The target was a LytTR family transcriptional regulator from Streptococcus.

Target sequence: MLRKLPDIQEKQSLYIKSKQSTVKLYQEDIVYLESQGHQVHIYTVDGGLTITNNSLKNLEAMLDSKLFVRAHSVYIINLSHVQKVEGSLVYVTNTTLPISRSRKKEFMTALTNFIGDSLL

Starting nanobody, numbered sequentially along the chain: EVQLVESGGGLVQAGGSLRLSCAASGSTFRFSLSRWYRQAPGKQRELVASILRGGLTLYVDSVKGRFTISRDNAENTLYLQMNSLKPEDTAVYYCWDLSLRRNGIDYWGQGTQVTVSS

Co-folded model of the target and the binder:
């Protein structure tokens, strides 16, 4: 027998100024963010890209801290899209990103806590 | 409206295998962080295995090498392949997904009973 679940999930969003408009992105669809000069490139599923004049620090404050982790001075990674980690490289949807040496312990702790149920 | 339905449980001899399924209904549902839990009589529900949307997996030590969590995104189904079953694996097994949690409250289906006889 099927049990109906209440529809209580609300997707977290990120509202981004891009050019002359505001773009709504669902945080679950963001794979990673990359800093390039005074811009941040926001990569989403299915090859999407949104570019905004902002900083990773400012955007990090707007993102769910349980989901997004600063892996490198120029990368914020969505933990839910991690495929594997080998050494100092994290594999996400069709790309490989470095984890800086100074951030590796914190990144691995966050990943382990996210995927595990408090036992890690 | 989303529904998760566990199936594939049953009675099996020690050393045997079972494959559990967790079917998600609802045309817009997508698995995110998914897990299998189990609960034996008189015990707390415990984590068995996890899989991220990206594919990273984690297993508790007691099932490593014997159980495999997987997902078929096209069929919107989560699986747990259980090999080399032991009487200690006897429990009701539940699937779980982060996308169905709200305000710290998890939602659970009926589960599927696995009974391993010696």
């Amino acid at each position: 027998m099927l049990r109906k679940l209440p529809d209580i999930q609300e997707k977290q969003s990120l509202y981004i100024k891009s050019k002359q408009s505001t773009v709504k992105l669902y945080q679950e669809d963001i794979v990673y963010l990359e800093s390039q000069g005074h811009q941040v490139h926001i990569y989403t599923v299915d090859g999407g890209l949104t570019i905004t004049n902002n900083s990773l620090k400012n955007l990090e404050a707007m993102l769910d801290s349980k989901l997004f982790v600063r892996a490198h001075s120029v990368y914020i990674i969505n933990l839910s899209h991690v495929q594997k980690v080998e050494g100092s490289l994290v594999y996400v949807t069709n790309t490989t990103l470095p984890i800086s040496r100074s951030r590796k312990k914190e990144f691995m702790t966050a990943l382990t806590n996210f995927i595990g149920d408090s036992l890690l | 409206e989303v529904q998760l339905v566990e199936s594939g449980g049953g009675l099996v001899q020690a050393g045997g295998s079972l494959r559990l399924s967790c079917a998600a209904s609802g045309s817009t549902f997508r698995f995110s962080l998914s897990r299998w839990y189990r609960q034996a009589p008189g015990k707390q529900r415990e984590l068995v295995a996890s899989i991220l949307r990206g594919g990273l997996t984690l297993y508790v030590d007691s099932v490593k090498g014997r159980f495999t969590i997987s997902r078929d995104n096209a069929e919107n189904t989560l699986y747990l392949q259980m090999n080399s079953l032991k009487p200690e694996d006897t429990a009701v097994y539940y699937c779980w997904d982060l996308s169905l949690r709200r305000n710290g409250i998890d939602y659970w289906g009926q589960g599927t009973q696995v009974t391993v006889s010696s």

All structures and effects on binding described here were computed, and should be read as plausible estimates rather than measurements.

The first mutant combined R to M at position 35, L to N at position 52 and Y to W at position 107. Judged against the starting design, the predicted effect on binding was a large reduction. In CDR1, R35 had donated hydrogen bonds to the target backbone at F114, I115 and G116, while L52 in CDR2 lay against target F114 and I115. Y107 had no lasting contact. The mutant could not be placed reliably, perhaps because methionine cannot donate those bonds and asparagine suits a hydrophobic surface poorly.

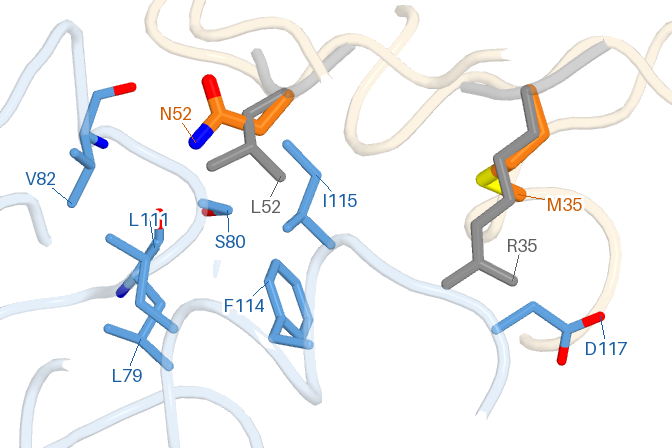
Substitutions L to N at position 52 and R to M at position 35, overlaid on the earlier pose near target F114 and I115, with old side chains gray, new ones orange and target residues blue. The close-ups each come from a single predicted structure, whose polar contacts are dashed; some don't hold up in repeat predictions, and the text doesn't count them.

Changing R to K at position 35, R to N at position 53 and L to D at position 100 made the modelled binder far less sticky toward the target. R53 in CDR2 had hydrogen bonded to the backbone of target E28 and rested on H81, and its own backbone paired with target S80. L100 only grazed target L5. No dependable pose emerged. Lysine keeps the charge of R35 but lacks its broad guanidinium group, and asparagine lacks the reach of R53, so either could have contributed.

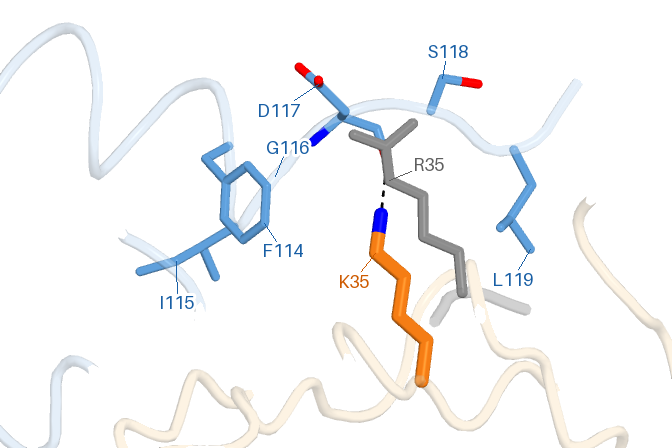
R to K at position 35, beside target F114, I115 and G116.

Together, L to Q at position 33, L to M at position 56 and L to V at position 100 conferred greatly diminished predicted binding. L33 in CDR1 had covered target F114 and I115. L56 in CDR2 had nestled among target V82, L111 and I115 while sharing a backbone hydrogen bond with V82. With the mutant's placement uncertain, a polar glutamine on a hydrophobic patch was one plausible cause and the altered shape at 56 another.

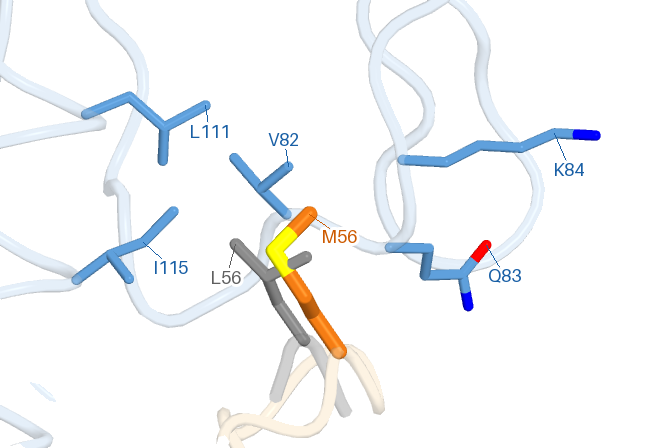
L to M at position 56, among target V82, L111 and I115.

In the mutant carrying G to Y at position 54, L to V at position 58 and R to K at position 101, the computed interaction was severely weakened. G54 had formed a backbone hydrogen bond with target S80, L58 had leaned on target I115 and L120, and R101 had no persistent partner. The complex was left ill defined. Tyrosine may have crowded the close backbone approach, and valine may have been too short to reach the hydrophobic surface.

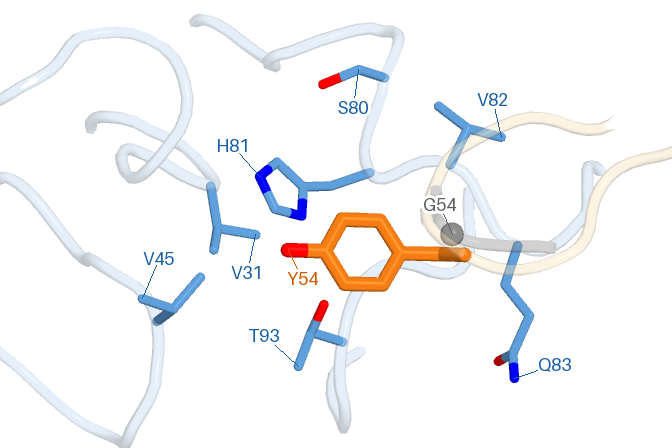
G to Y at position 54, overlaid on the earlier pose near target S80, H81 and V82.

The pairing of G to K at position 54 with R to Y at position 101 amounted to a large predicted loss for binding. Again there was no trustworthy pose. Since R101 had not engaged the target consistently, suspicion fell mainly on the loss of G54. Glycine permits backbone angles that other residues disfavor, and its bond to target S80 may have depended on that freedom.

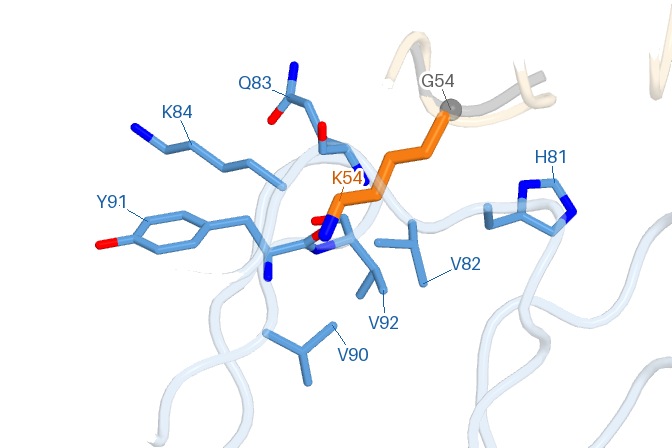
G to K at position 54, overlaid on the earlier pose near target H81, V82 and Q83.

The expected effect of L to I at position 33 and R to L at position 53 was a steep reduction in binding. The mutant found no settled position on the target. Leucine at 53 could not supply arginine's side-chain hydrogen bond to target E28, and isoleucine, which branches closer to the backbone, may have fitted target F114 and I115 less well than L33.

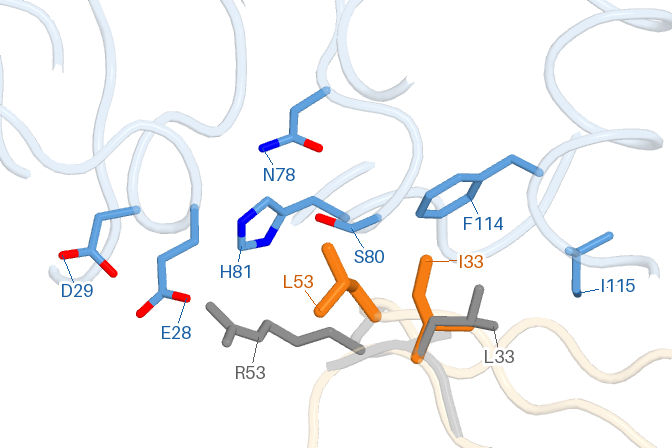
R to L at position 53 and L to I at position 33, overlaid on the earlier pose with target E28, H81, F114 and I115.

Introducing L to F at position 52, G to R at position 54 and L to F at position 100 rendered the binder much less adhesive in the prediction. Its new contacts could not be established. Position 100 had been marginal, but the other substitutions added bulk where the binder already lay close to target F114, I115 and S80, which suggested crowding.

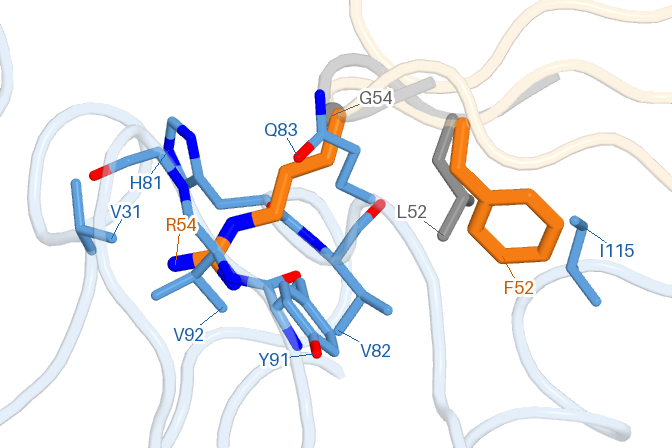
L to F at position 52 and G to R at position 54, overlaid on the earlier pose near target H81, V82 and I115.

Relative to the running best, still the starting design, S to V at position 50 and G to T at position 55 sharply diminished modelled binding. S50 in CDR2 had both touched target I115 and hydrogen bonded to its backbone, whereas G55 merely brushed target V82 and Q83. No credible complex resulted. Valine removed the hydroxyl, and threonine may have strained the glycine-containing turn.

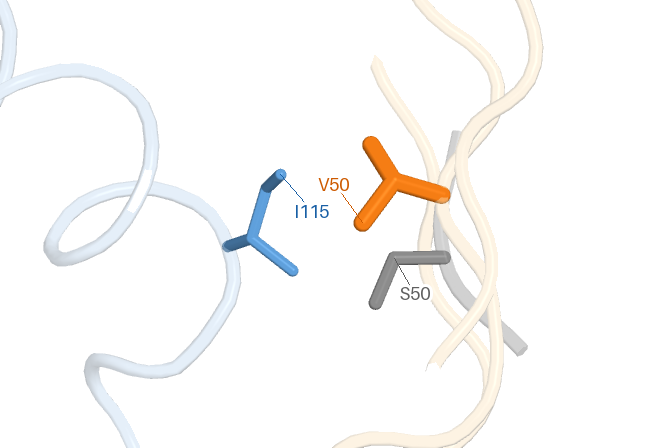
S to V at position 50, next to target I115.

With R to Y at position 35 and L to F at position 52, the predicted interaction was greatly weakened. The binding geometry became uncertain. Both rings were introduced where the binder had met target F114 and I115, and may have been too bulky. Tyrosine, like methionine and lysine before it, was also unlikely to reproduce arginine's hydrogen bonds to the target backbone.

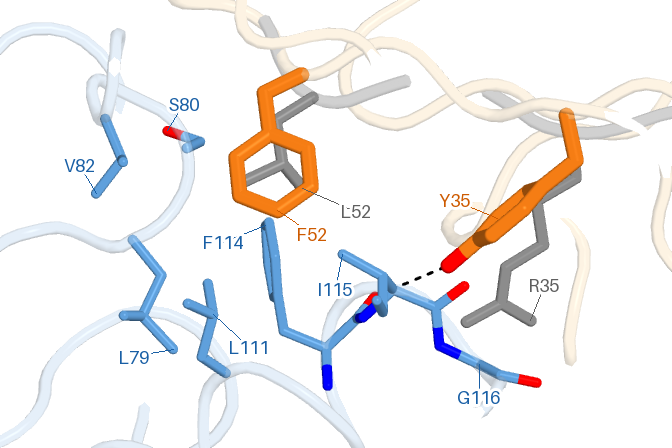
L to F at position 52 and R to Y at position 35, near target F114, I115 and G116.

Substituting L to N at position 56 and R to H at position 102 was, by computation, a heavy loss for binding. R102 in CDR3 had only skimmed target E10, so the absence of a reliable pose more probably reflected position 56. There a polar amide replaced the leucine that had been seated among target V82, L111 and I115.

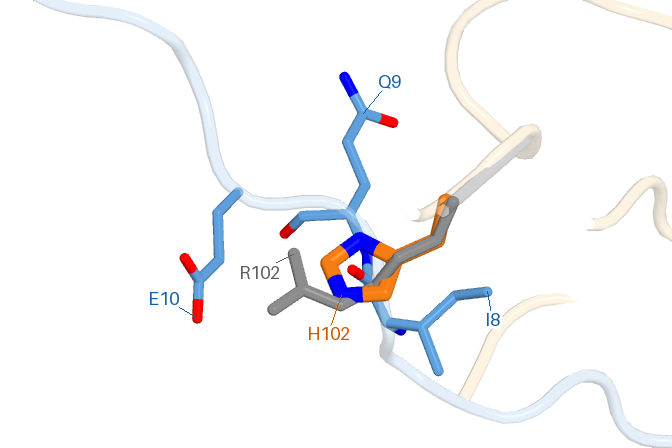
R to H at position 102, overlaid on the earlier pose beside target I8, Q9 and E10.

For L to F at position 33 combined with G to T at position 54, the predicted effect was a large drop in binding. The mutant could not be positioned with any assurance. Phenylalanine preserved hydrophobicity opposite target F114 and I115 but demanded more room, while threonine restricted the backbone that had bonded to target S80. Either might have been responsible.

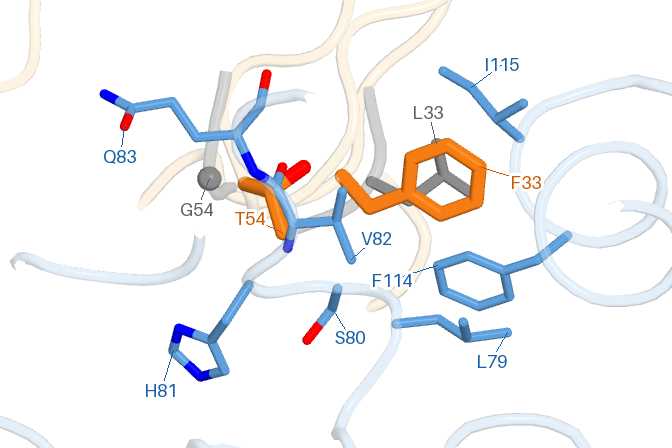
L to F at position 33 and G to T at position 54, overlaid on the earlier pose with target S80, F114 and I115.

The set of R to P at position 53, L to K at position 58 and S to R at position 99 left the modelled binder far less able to hold the target. Its orientation remained unresolved. S99 had no regular contact, but proline removed both the side chain that reached target E28 and the backbone NH at 53. Lysine also brought a charge to the site facing target I115 and L120, which was probably unfavorable.

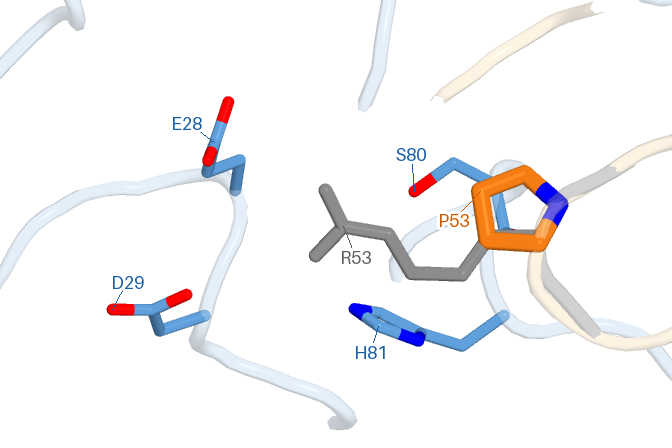
R to P at position 53, with target E28, D29, S80 and H81.

Against the running best, G to S at position 54, S to Q at position 99 and L to Y at position 100 conferred much poorer predicted binding. No convincing arrangement was found. Because the two CDR3 positions had contributed little contact, the result hinted that even a small side chain at 54 disturbed the approach to target S80, although a change in CDR3 conformation could not be excluded.

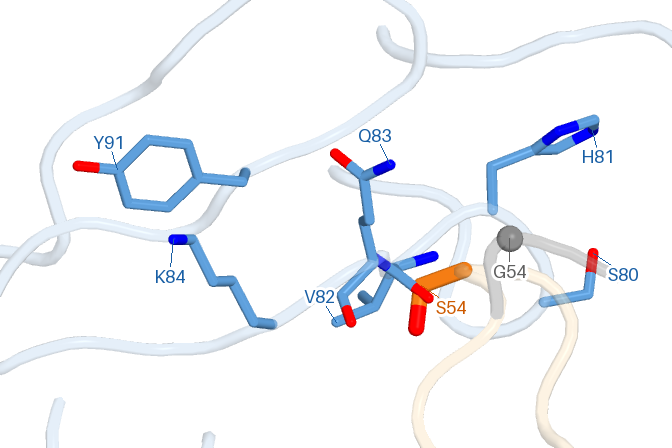
G to S at position 54, overlaid on the earlier pose near target S80, H81 and V82.

In the mutant with L to Q at position 56 and S to H at position 99, the interaction was predicted to be much weaker. It too lacked a well-defined pose. S99 had no stable contact to lose, so the likelier cause was a polar side chain facing target V82, L111 and I115, as with asparagine earlier.

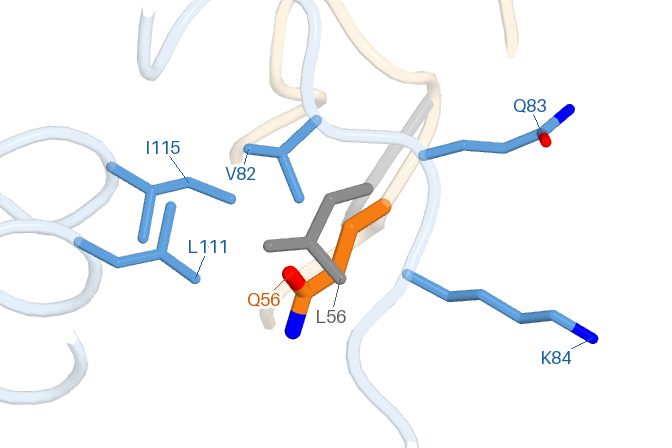
L to Q at position 56, among target V82, L111 and I115.

Taken together, L to F at position 58, S to L at position 99 and Y to D at position 107 were a predicted gain for binding, and this mutant became the running best. Where L58 had met target I115 and L120, F58 lay against I115 and G116. A flat ring may suit the exposed backbone of a glycine. L99 lightly touched target E28, and D107, like the tyrosine, had no lasting partner.

The binder also shifted on the target. Its R30 gained a salt bridge with target E28 and its R102 another with target D64, while R35 lost its hydrogen bond to target G116. The improvement may therefore have owed as much to the new pose as to any one side chain.

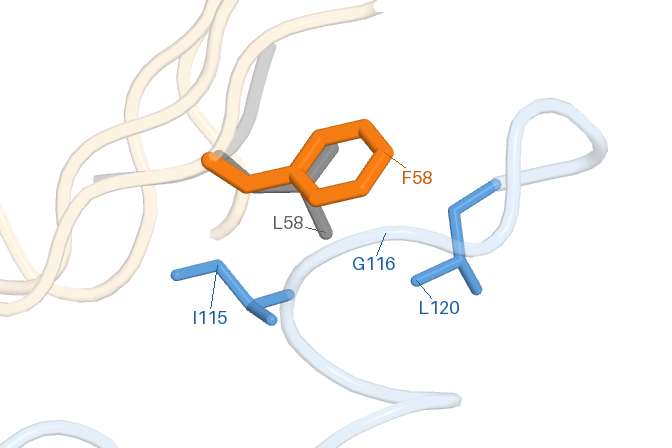
L to F at position 58, with target I115, G116 and L120.

The computed effect of L to E at position 99 and G to S at position 104, judged against this new running best, was an improvement, and both were carried forward. Whereas L99 had only grazed target E28, E99 formed a backbone hydrogen bond with target Q9. Neither glycine nor serine at 104 made a sustained contact. The new bond may have helped anchor CDR3, but the contacts explained the gain only in part: the bond did not involve the glutamate side chain, whose charge lay near that of target E28, and the salt bridge from R102 to target D64 was lost.

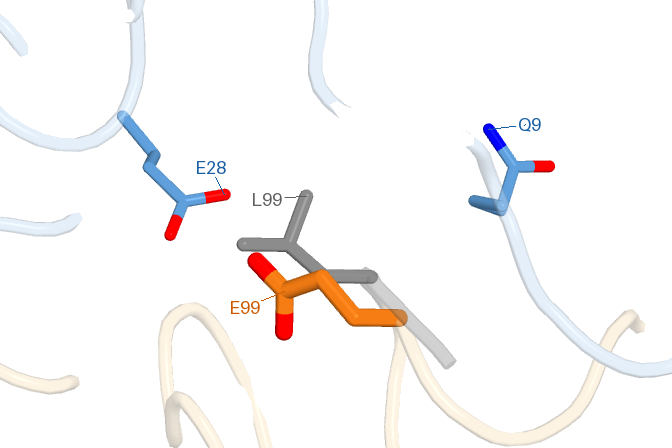
L to E at position 99, with target Q9 and E28.

Making the substitutions L to F at position 33, R to Y at position 53 and D to G at position 107 rendered the binder far less sticky in the model, and none was retained. In the running best, R53 had a salt bridge with target D29 in addition to its contacts with E28, S80 and H81. Y53 kept none of these and rested on target Q83 instead. F33 still met target F114 and I115 and also reached L120, while G107 brushed target R3 where D107 had brushed L5.

The pose moved, bringing binder L47 against target S118 and W108 against target L5. However, binder V2 left target I8, and R30 lost both its contact with target K11 and its salt bridge with E28. The added nonpolar contacts apparently could not compensate for losing the arginine anchors at the target's acidic pair.

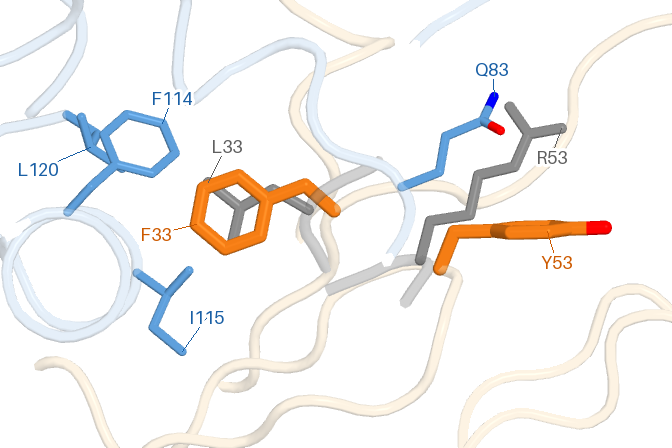
R to Y at position 53 and L to F at position 33, with the old binder overlaid on the new pose near target Q83, F114, I115 and L120.

Compared with the running best, G to M at position 55, R to L at position 102 and D to A at position 107 conferred greatly reduced predicted binding. M55 made fuller contact with target Q83 than glycine had. R102, however, had rested on target P6, whereas L102 only skimmed target E28, and A107 lost the faint contact with target L5. Binder V2 also parted from target I8, and the backbone bond between E99 and target Q9 disappeared. This suggested a loosened hold on the target's N-terminal loop.

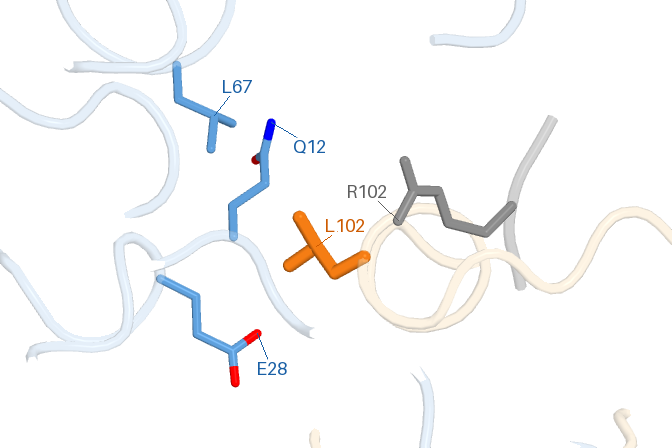
R to L at position 102, with the old binder overlaid on the new pose near target Q12, E28 and L67.

In the mutant bearing G to N at position 55 and L to W at position 56, the modelled interaction was drastically weakened. G55 had been peripheral, but L56 had fitted among target V82, Q83, L111 and I115 while bonding to the backbone of V82. No reliable pose remained. Tryptophan was probably too large for this site, though the loss of glycine may also have mattered.

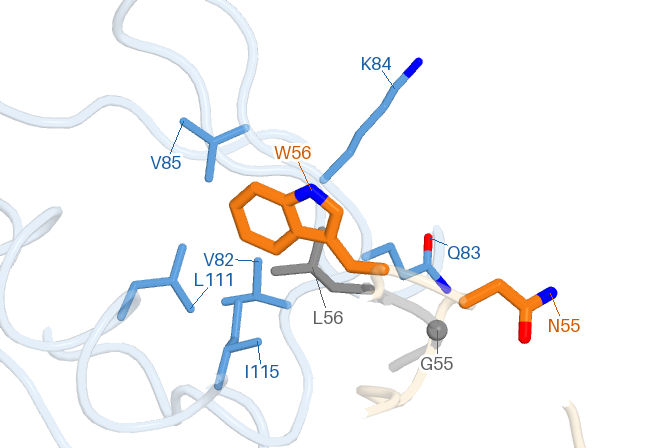
L to W at position 56 and G to N at position 55, near target V82, Q83, L111 and I115.

The best design overall was thus the sixteenth mutant, which differed from the start by L to F at position 58, S to E at position 99, G to S at position 104 and Y to D at position 107. It was predicted to bind far better than the starting nanobody, through a confidently modelled interface.

Final sequence: EVQLVESGGGLVQAGGSLRLSCAASGSTFRFSLSRWYRQAPGKQRELVASILRGGLTFYVDSVKGRFTISRDNAENTLYLQMNSLKPEDTAVYYCWDLELRRNSIDDWGQGTQVTVSS

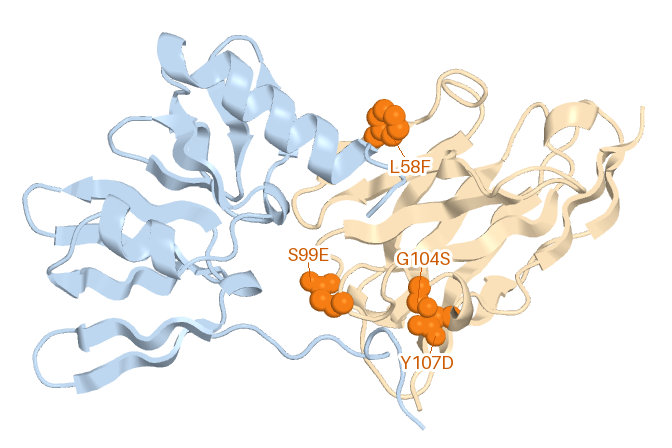
The whole final complex, with the target pale blue, the binder pale orange and the side chains that differ from the start shown as orange spheres.

Because no substitution was tested alone, the preferences of individual positions remained inferences. The predictions favored hydrophobic coverage of the target helix bearing L111, F114 and I115, supplied by binder leucines at 33, 52, 56 and 98 and a phenylalanine at 58. They also favored hydrogen bond donors directed at that helix's backbone, namely binder R35 and S50. Alongside, binder R53, G54 and L56 paired through their backbones with target S80 and V82, while R30 and R53 supplied positive charge opposite target E28 and D29. Binder V2, E99 and R102 extended the interface to target I8, Q9 and P6, respectively.

The predictions disfavored mutants that replaced R35, S50, R53 or either glycine at 54 and 55, that changed the shape or polarity of the leucines at 33, 52 and 56, or that put valine or lysine at 58. They favored keeping this closely fitted core and its polar anchors intact, and making changes at its edge, at position 58 and in CDR3, provided the hold on the target's N-terminal loop was preserved.